Designing a nanobody against a fungal 2TM effector domain protein

The target is a SMODS and SLOG-associating 2TM effector domain-containing protein from Pleosporineae, and the sequence used here may be a single domain of it. The binding site lies mainly on one face of a helix and a neighbouring loop.

Target sequence: MPIPVPPGALPEAHRVICIRSVRAAARGRFVDFEFSSMSSKKCAYCTFQNEKCVPLPTYVESEFSVFWQALGQYEVALGSDVIHDRHITEARVRAAAFALASCVQVATAQLKSVLVVDVLLADYYRVAEENRVLQVQMADLAAAVEKVAGAQVELTKALQGLVEGGSRGGKRQRGGRGGRPSGGRGNRYDGGLRGEVGAESDSELSDVPHELSGDEMNLP

The binder is a 120-residue nanobody, which starts as: QVKLQQSGGGLVQPGGSLRLSCAASESITGLNAMGWYRQAPGNQRELVATITNFGYTKYADSVKGRFTISRDNAKNTVYLQMNNLEPGDTAVYYCNLVRFDKDGDLRDYWGQGTQVTVSS

Co-folded model of the target and the binder:
């Protein structure tokens, strides 16, 4: 996620130096951090290195102020030619640069963690909705299979009537047949064409052409 | 390599004014300081004034209130306005630049020198 660029073309607080130049300062390397023009997207250091130039974010304003003041004191020490002052002020710049860069690094990691959670939550809701749609489709399919089974029963009755209709007669007797009772108020797929799920389906249900079970109800 | 070209200077009466200029041959960016040193005959070279890229200034005690250093980054030039000159200000004035080169090494650069003479 990109860090917001501070307002203004070359704001005094934040667009005078990029994060890469600050990190170089933390290592004791004082590079040419200036931008060639107000419209330039890269400072001289990033241009020389052919790297992406990322300005400091606005949330490090206090850390930037400490760093900038330390850098000014180091510049004064350079102009005074006092060697001890150069060592002391350089050390202060390096410490301030390290603190500033560390603040950006921590905040960036925290922001990335929040964005990851948001993405995972959005994926969870999408999968849950797809699951609801699939449940409806399975219920519709179960109803259609039940309708086909009923049509097969009626066809069988019609064929039996043809066999018997040539003679007077026989009495229609509906013996009890072993079958799955509709015990209780089951939900629909309990009484459906699956003889059992495990239990009852002799399973030409597994002839259902799909890899419905093909898969992957895996959640991330 | 940066070259520093000085101009200004000359002979002036006590109480007079002069303005020294020092132009750099290229744009001076990044961490740097520019300034003026002076050397009278028989003496060591001494700091007169400095100005950093950020605009911080420092003056020798002997010139405070009389001299003003300024910097025009668009022209890559530093100026020393010298007012209320005294005979003790007579010296050769040298422009100085301290900056990091592209290898990260700290370098000093010096101008050719400009004579300033204050006498009645």
């Amino acid at each position: 996620m990109p860090i917001p660029v501070p307002p203004g073309a070359l704001p005094e607080a934040h667009r005078v130096i990029c994060i890469r130049s600050v990190r170089a300062a933390a290592r004791g390397r004082f590079v040419d951090f200036e931008f060639s023009s107000m419209s330039s997207k890269k400072c001289a250091y990033c241009t020389f290195q052919n790297e992406k130039c990322v300005p400091l974010p606005t949330y490090v304003e206090s850390e930037f102020s400490v760093f900038w003041q330390a850098l000014g004191q180091y510049e004064v020490a350079l102009g005074s030619d006092v060697i001890h002052d150069r060592h002391i002020t350089e050390a202060r710049v390096r410490a301030a640069a390290f603190a500033l860069a560390s603040c950006v690094q921590v905040a960036t990691a925290q922001l990335k963690s929040v964005l990851v959670v948001d993405v995972l939550l959005a994926d969870y809701y999408r999968v849950a909705e797809e699951n609801r749609v699939l449940q409806v489709q399975m219920a519709d399919l179960a109803a259609a299979v039940e309708k086909v089974a009923g049509a097969q029963v009626e066809l069988t009755k019609a064929l039996q009537g043809l066999v018997e209709g040539g003679s007077r007669g026989g009495k229609r007797q509906r013996g009890g047949r072993g079958g799955r009772p509709s015990g209780g108020r089951g939900n629909r797929y309990d009484g459906g064409l699956r003889g059992e799920v495990g239990a009852e389906s002799d399973s030409e249900l597994s002839d259902v052409p799909h890899e419905l079970s093909g898969d992957e109800m895996n959640l991330p | 390599q940066v070259k520093l070209q000085q101009s200004g200077g000359g002979l002036v009466q006590p109480g007079g004014s002069l303005r020294l200029s020092c132009a750099a041959s290229e744009s001076i960016t990044g961490l740097n300081a520019m300034g003026w040193y002076r050397q009278a005959p028989g003496n060591q070279r001494e700091l007169v004034a400095t100005i950093t890229n950020f605009g911080y200034t420092k003056y020798a005690d002997s010139v405070k209130g009389r001299f003003t250093i300024s910097r025009d980054n668009a022209k890559n030039t530093v100026y020393l306005q010298m007012n209320n000159l005294e005979p003790g200000d007579t010296a050769v004035y040298y422009c100085n630049l301290v900056r990091f080169d592209k290898d990260g090494d700290l370098r000093d650069y010096w101008g050719q020198g400009t004579q300033v003479t204050v006498s009645s």

Numbering runs sequentially along each chain and follows no antibody scheme. The target's helical face presents Trp68, Leu71, Gly72, Tyr74, Glu75, Val76, Leu78 and Gly79, while its loop runs from Arg29 to Glu34. Two further helical residues, Phe48 and Arg86, complete the site. All structures here are computer models, and every effect on binding is predicted from them rather than measured.

1. The first trial is F54I in CDR2, where the binder's Phe54 lies against target Trp68, Leu71, Gly72 and Glu75 and makes a backbone hydrogen bond with Glu75. In terms of predicted binding, F54I is a large step backward from the starting design, which remains the current lead. The variant cannot be placed reliably on the target. A shorter, branched isoleucine probably cannot cover the surface that the flat ring does.

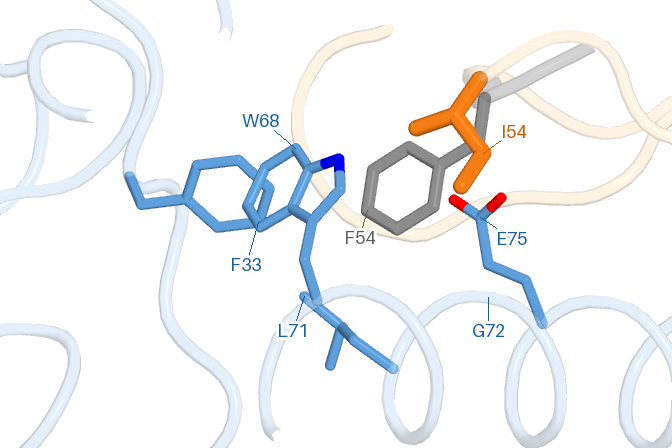
F54I laid onto the earlier design's pose, with the old side chain gray, the new one orange, and target Phe33, Trp68, Leu71, Gly72 and Glu75 blue. These views use one predicted model apiece and draw its polar contacts as dashes; the text follows the consensus of the predictions, so the two can differ.

2. L31K replaces a CDR1 leucine that sits among target Phe30, Leu71, Tyr74, Glu75 and Leu78. Carrying L31K, the binder is predicted to attach far less firmly, so Leu31 stays. No convincing bound arrangement emerges. Despite the nearby glutamate, this pocket is mostly hydrophobic, and burying a charge in it is likely to be costly.

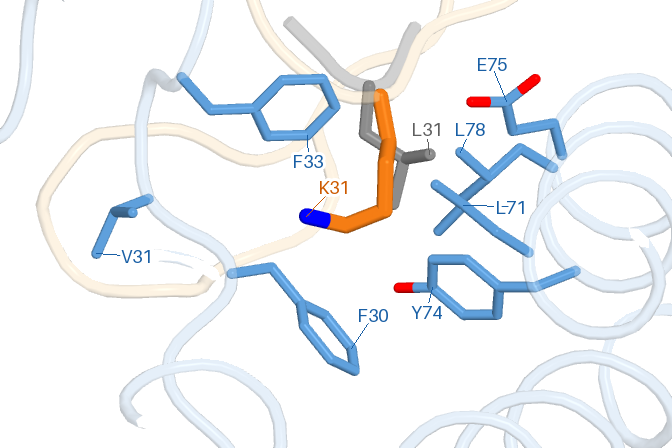
L31K with target Phe30, Val31, Phe33, Leu71, Tyr74, Glu75 and Leu78.

3. K102R changes a CDR3 lysine that has no stable contact with the target. With this replacement, binding is expected to increase, and the variant becomes the current lead. Arg102 rests against target Phe48. Since both side chains are positive, the gain plausibly comes from arginine's reach and its flat guanidinium group, which suits an aromatic partner.

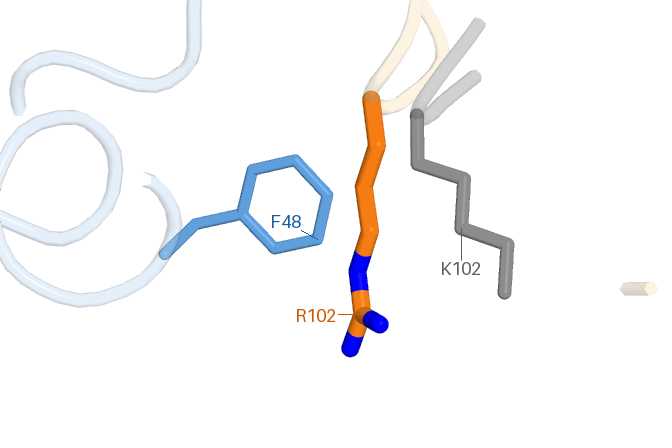
K102R with target Phe48.

4. T29K alters a CDR1 threonine that hydrogen-bonds to target Asp32 and leans on Glu34. For predicted binding, T29K is a step backward from the current lead and is dropped. Lys29 only grazes target Glu34 and Ser36. Binder Leu31 and Ala33 gain contact with target Leu78, while binder Thr52 loses target Val76. The lysine apparently finds no useful salt bridge, even beside two acidic residues.

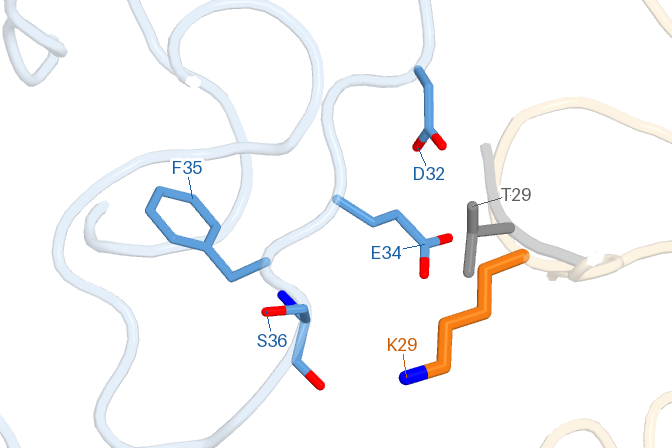
T29K with target Asp32, Glu34, Phe35 and Ser36.

5. A33V enlarges a CDR1 alanine that just reaches target Glu75, Leu78 and Gly79. Carrying A33V, the binder is predicted to attach more firmly, and the replacement joins K102R in the current lead. Val33 now fits against all three residues. Its two extra methyl groups probably fill a small gap beside the helix.

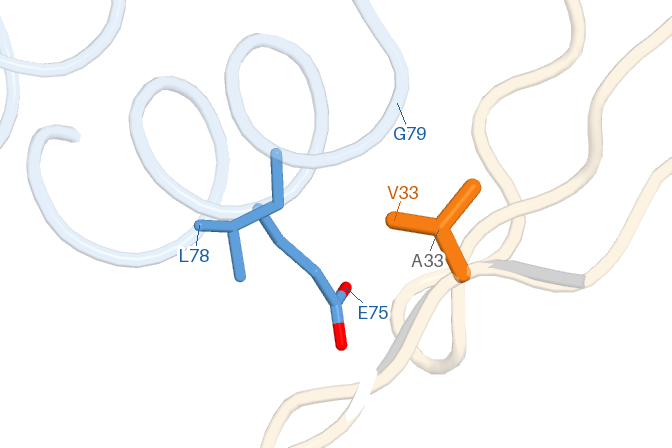
A33V with target Glu75, Leu78 and Gly79.

6. T52H replaces a CDR2 threonine that hydrogen-bonds to target Glu75 and sits against Glu75 and Val76. Binding is expected to decrease sharply relative to the current lead, which keeps Thr52. Modelling gives no dependable pose. The imidazole ring may be too bulky to reproduce threonine's hydrogen bond so close to the helix.

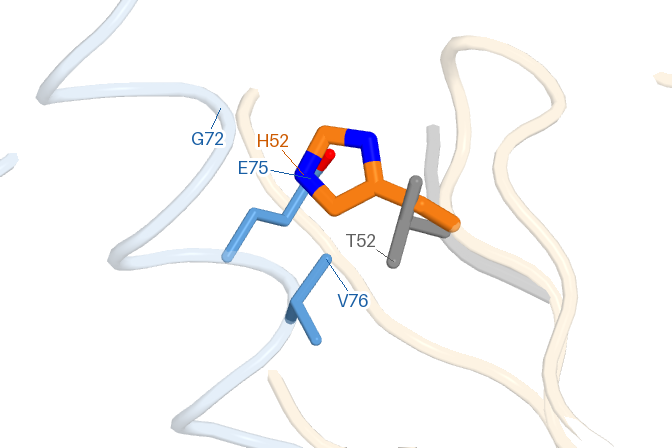
T52H laid onto the earlier design's pose, with target Gly72, Glu75 and Val76.

7. L106I exchanges a CDR3 leucine, in contact with target Leu78, for its isomer. In terms of computed binding, L106I is a step backward, and Leu106 is retained. Ile106 merely brushes target Tyr74, Leu78 and Arg86, and binder Gly30 loses its backbone hydrogen bond to target Glu34. Moving the branch toward the backbone seems to withdraw bulk from where it meets Leu78.

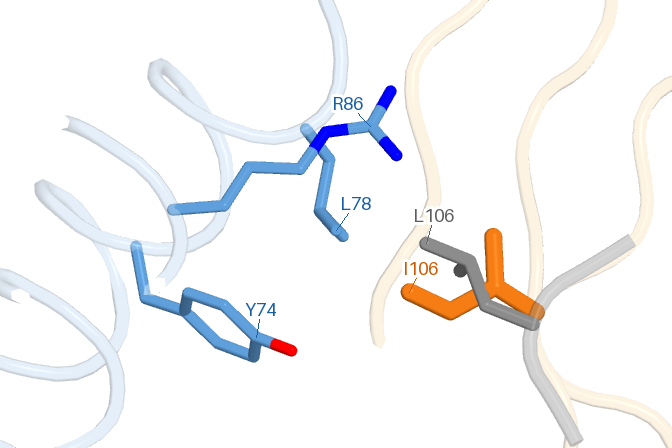
L106I with target Tyr74, Leu78 and Arg86.

8. F54Y adds a hydroxyl to the CDR2 ring that covers target Trp68, Leu71, Gly72 and Glu75. With F54Y, the binder is predicted to attach far less firmly, so the current lead stands. Tyr54 gains a hydrogen bond to target Glu34 and still touches Trp68 and Glu75, but loses Leu71, Gly72 and the backbone bond to Glu75. Binder Gly30, Leu31 and Tyr56 also lose contacts. Accommodating the hydroxyl probably shifts the ring and disturbs its neighbours.

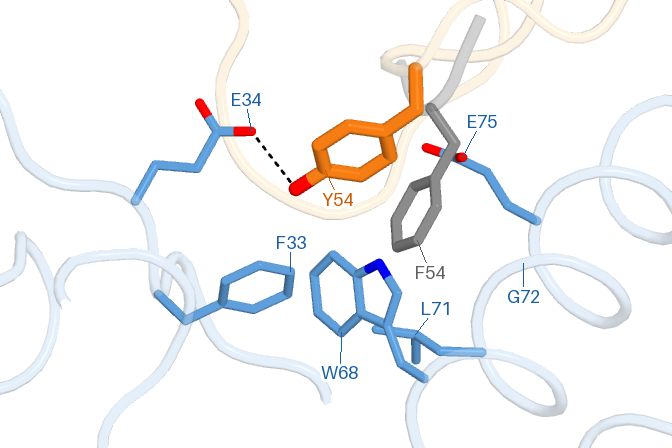
F54Y with target Phe33, Glu34, Trp68, Leu71, Gly72 and Glu75.

9. R102Y replaces the CDR3 arginine, which in the current lead contacts target Phe48 and makes a backbone hydrogen bond with target Arg29. Binding is expected to fall steeply, and Arg102 stays. Tyr102 only skims target Arg29 and Asp32. In CDR1, Gly30 loses its bond to target Glu34 and Leu31 loses target Phe33, suggesting that the disturbance spreads beyond CDR3.

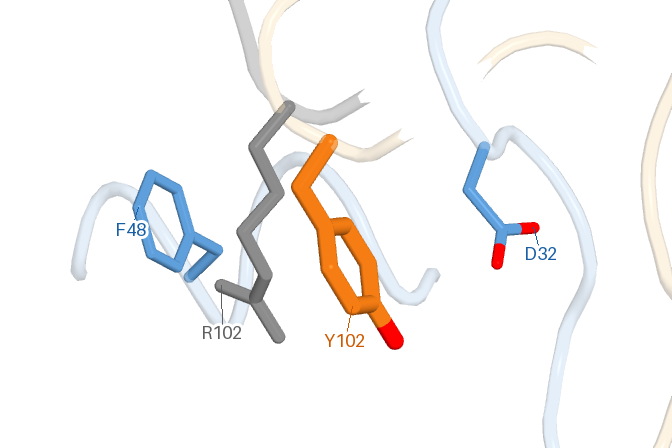
R102Y with target Asp32 and Phe48.

10. T52Y returns to the CDR2 threonine that bonds to target Glu75 and touches Val76. In predicted binding, T52Y is a large step backward from the current lead and is discarded. As with histidine, no reliable complex is found. Both rings can form hydrogen bonds, so lack of room is the likelier problem.

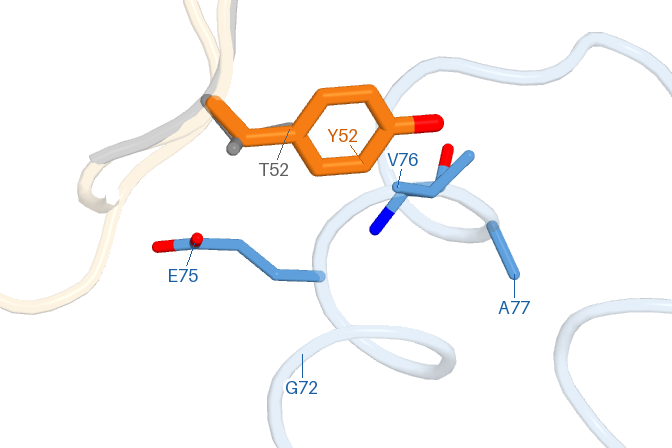
T52Y laid onto the earlier design's pose, with target Gly72, Glu75, Val76 and Ala77.

11. T29G removes the CDR1 side chain that hydrogen-bonds to target Asp32 and rests on Glu34. Carrying T29G, the binder is predicted to attach more firmly, and the current lead now combines it with A33V and K102R. Gly29 hardly touches either residue, and binder Gly30 loses its backbone bond to target Glu34. These contacts do not explain the gain. Glycine may let the loop adopt a less strained shape.

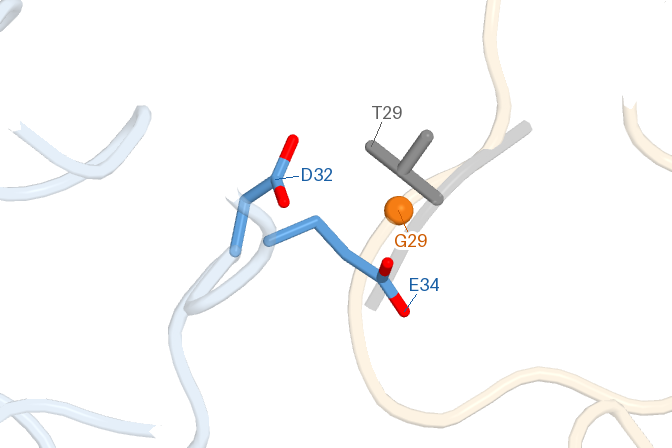
T29G with target Asp32 and Glu34.

12. F100M replaces a CDR3 phenylalanine lying against target Phe30, Tyr74 and Leu78. Binding is expected to decrease relative to the current lead, so Phe100 remains. Met100 keeps only Tyr74, binder Leu31 loses target Leu78, and binder Arg102 loses its bond to target Arg29. A narrow, flexible chain probably spans this patch less well than a ring.

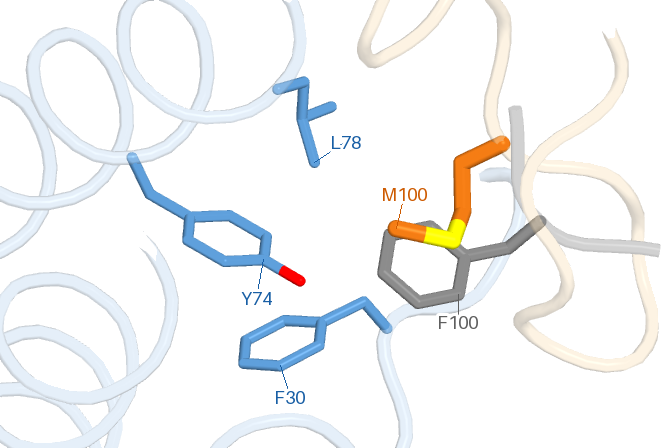
F100M with target Phe30, Tyr74 and Leu78.

13. G30P changes a CDR1 glycine that lightly touches target Val31, Asp32, Phe33, Glu34 and Glu75. In terms of modelled binding, G30P is a large step backward and is not kept. Pro30 presses against target Asp32, Phe33 and Glu34, but binder Leu31 and Tyr56 lose target Leu78 and Gly72 respectively, and binder Arg102 loses its bond to target Arg29. Proline's rigid ring may gain local contact at the expense of the wider fit.

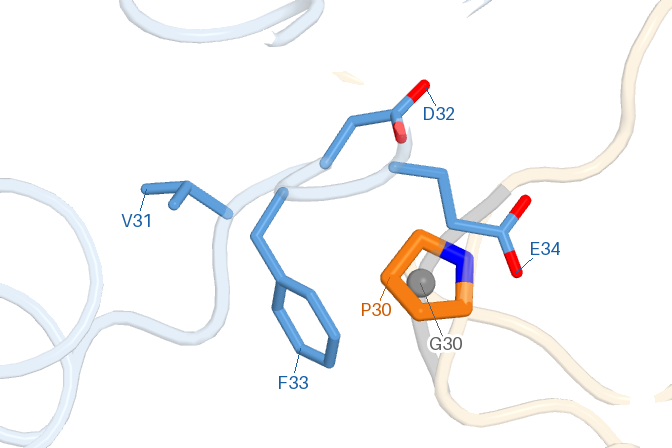
G30P with target Val31, Asp32, Phe33 and Glu34.

14. G29R puts a long, positive side chain on the CDR1 glycine that grazes target Asp32 and Glu34. With G29R, the binder is predicted to attach far less firmly, and the current lead is unchanged. The arginine lies against target Glu34 and no other contacts are lost, so the contacts leave the drop unexplained. Losing glycine's backbone freedom is one possible cause.

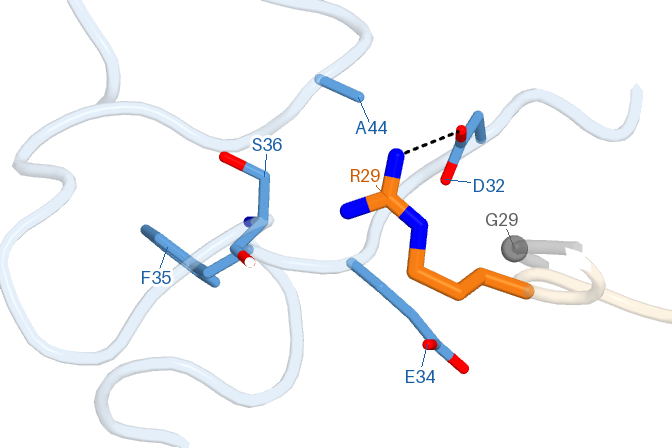
G29R with target Asp32, Glu34, Phe35, Ser36 and Ala44.

15. G29N gives the same glycine, beside target Asp32 and Glu34, a shorter, neutral amide. Binding is expected to decrease greatly, so Gly29 stays. Asn29 also settles against target Glu34, which again does not account for the result. The penalty at this position apparently does not depend on charge or great length.

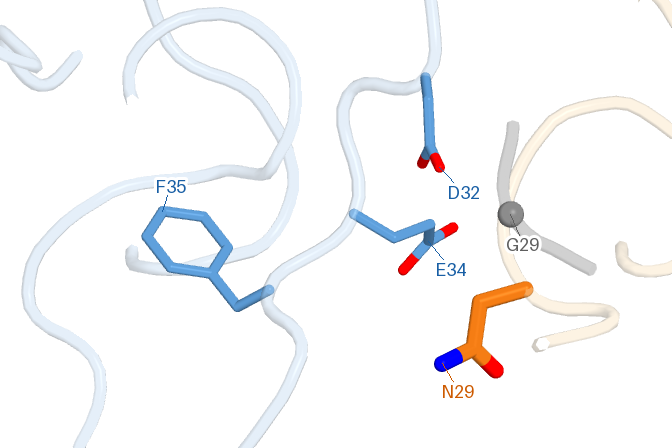
G29N with target Asp32, Glu34 and Phe35.

16. R102Y is tried again, now in the presence of Gly29, with binder Arg102 still touching target Phe48 and bonding to target Arg29. For predicted binding, R102Y is a step backward from the current lead and is dropped. This time Tyr102 preserves both interactions, although binder Tyr56 loses target Gly72. Arginine is favoured in both backgrounds, perhaps because its positive charge suits the Phe48 ring or the acidic residues nearby.

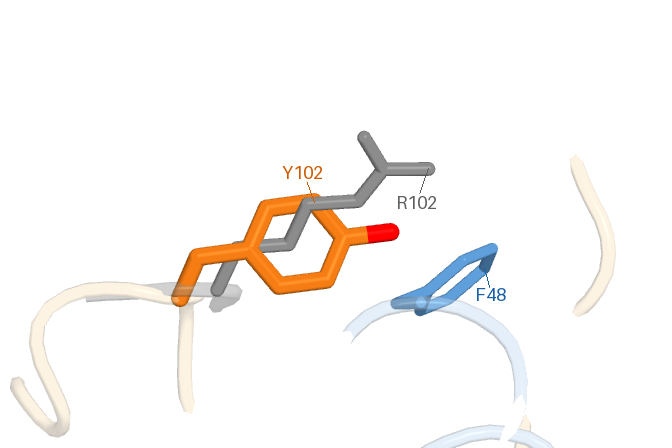
R102Y with target Phe48.

17. G29S adds a small hydroxyl side chain where the binder's glycine just reaches target Asp32 and Glu34. Carrying G29S, the binder is predicted to attach less firmly, and Gly29 is kept. Ser29 recovers threonine's hydrogen bond to target Asp32 and its contact with Glu34. Binder Gly30 regains its backbone bond, while binder Leu31 loses target Leu78. The added bonds seem to be worth less than the fit that glycine allows.

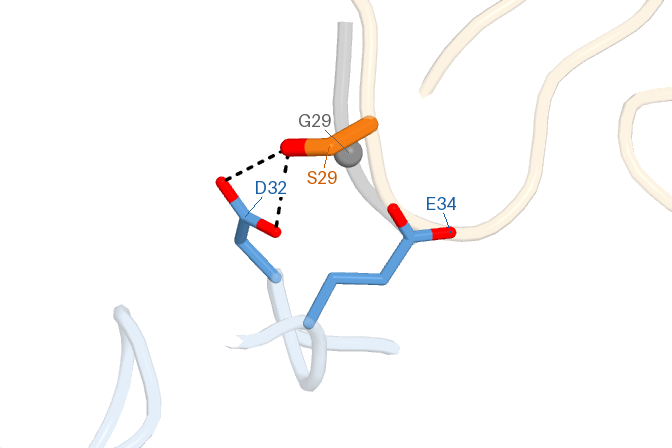
G29S with target Asp32 and Glu34.

The best design overall carries T29G, A33V and K102R. It is predicted to bind far better than the starting nanobody, and its interface is modelled with confidence.

Final sequence: QVKLQQSGGGLVQPGGSLRLSCAASESIGGLNVMGWYRQAPGNQRELVATITNFGYTKYADSVKGRFTISRDNAKNTVYLQMNNLEPGDTAVYYCNLVRFDRDGDLRDYWGQGTQVTVSS

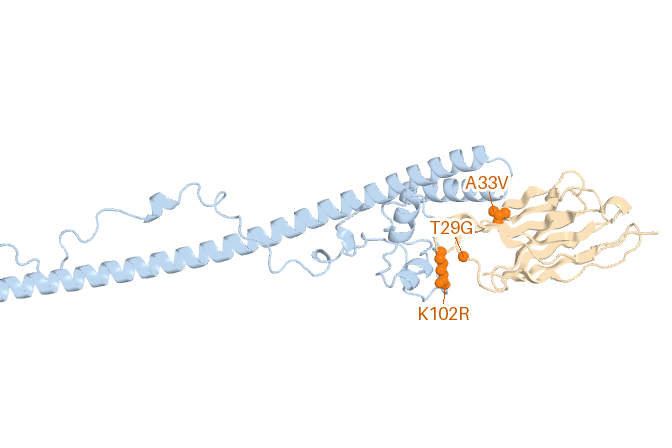
The whole final complex, with the target pale blue, the binder pale orange and the side chains that differ from the start as orange spheres.

Against this target, the predictions favour a closely fitted hydrophobic core. Binder Leu31 sits between the target's loop and helix, Phe54 covers the surface by target Trp68 and Leu71, and Val33, Phe100 and Leu106 gather around target Leu78. Shape appears to matter along with hydrophobicity. Isoleucine or tyrosine at binder position 54 is strongly disfavoured, as is lysine at 31, and methionine at 100 and isoleucine at 106 also lower predicted binding.

The polar centre of the modelled interface is target Glu75, which hydrogen-bonds with binder Thr52 and makes backbone bonds with binder Asn32, Asn53 and Phe54. The predictions favour the small threonine at 52 over either ring tried. Binder Asn53 also bonds to target Glu34, and binder Tyr56 covers target Gly72 and Val76, though neither is tested by replacement. At binder position 102, arginine is the preferred partner for target Phe48, ahead of lysine and tyrosine.

Facing the target's acidic loop, the predictions favour glycine at binder position 29 over every side chain tried, and glycine over proline at 30. They argue against adding positive charge at 29 or stiffening this part of CDR1, and against accepting a new hydrogen bond at the cost of the surrounding hydrophobic fit.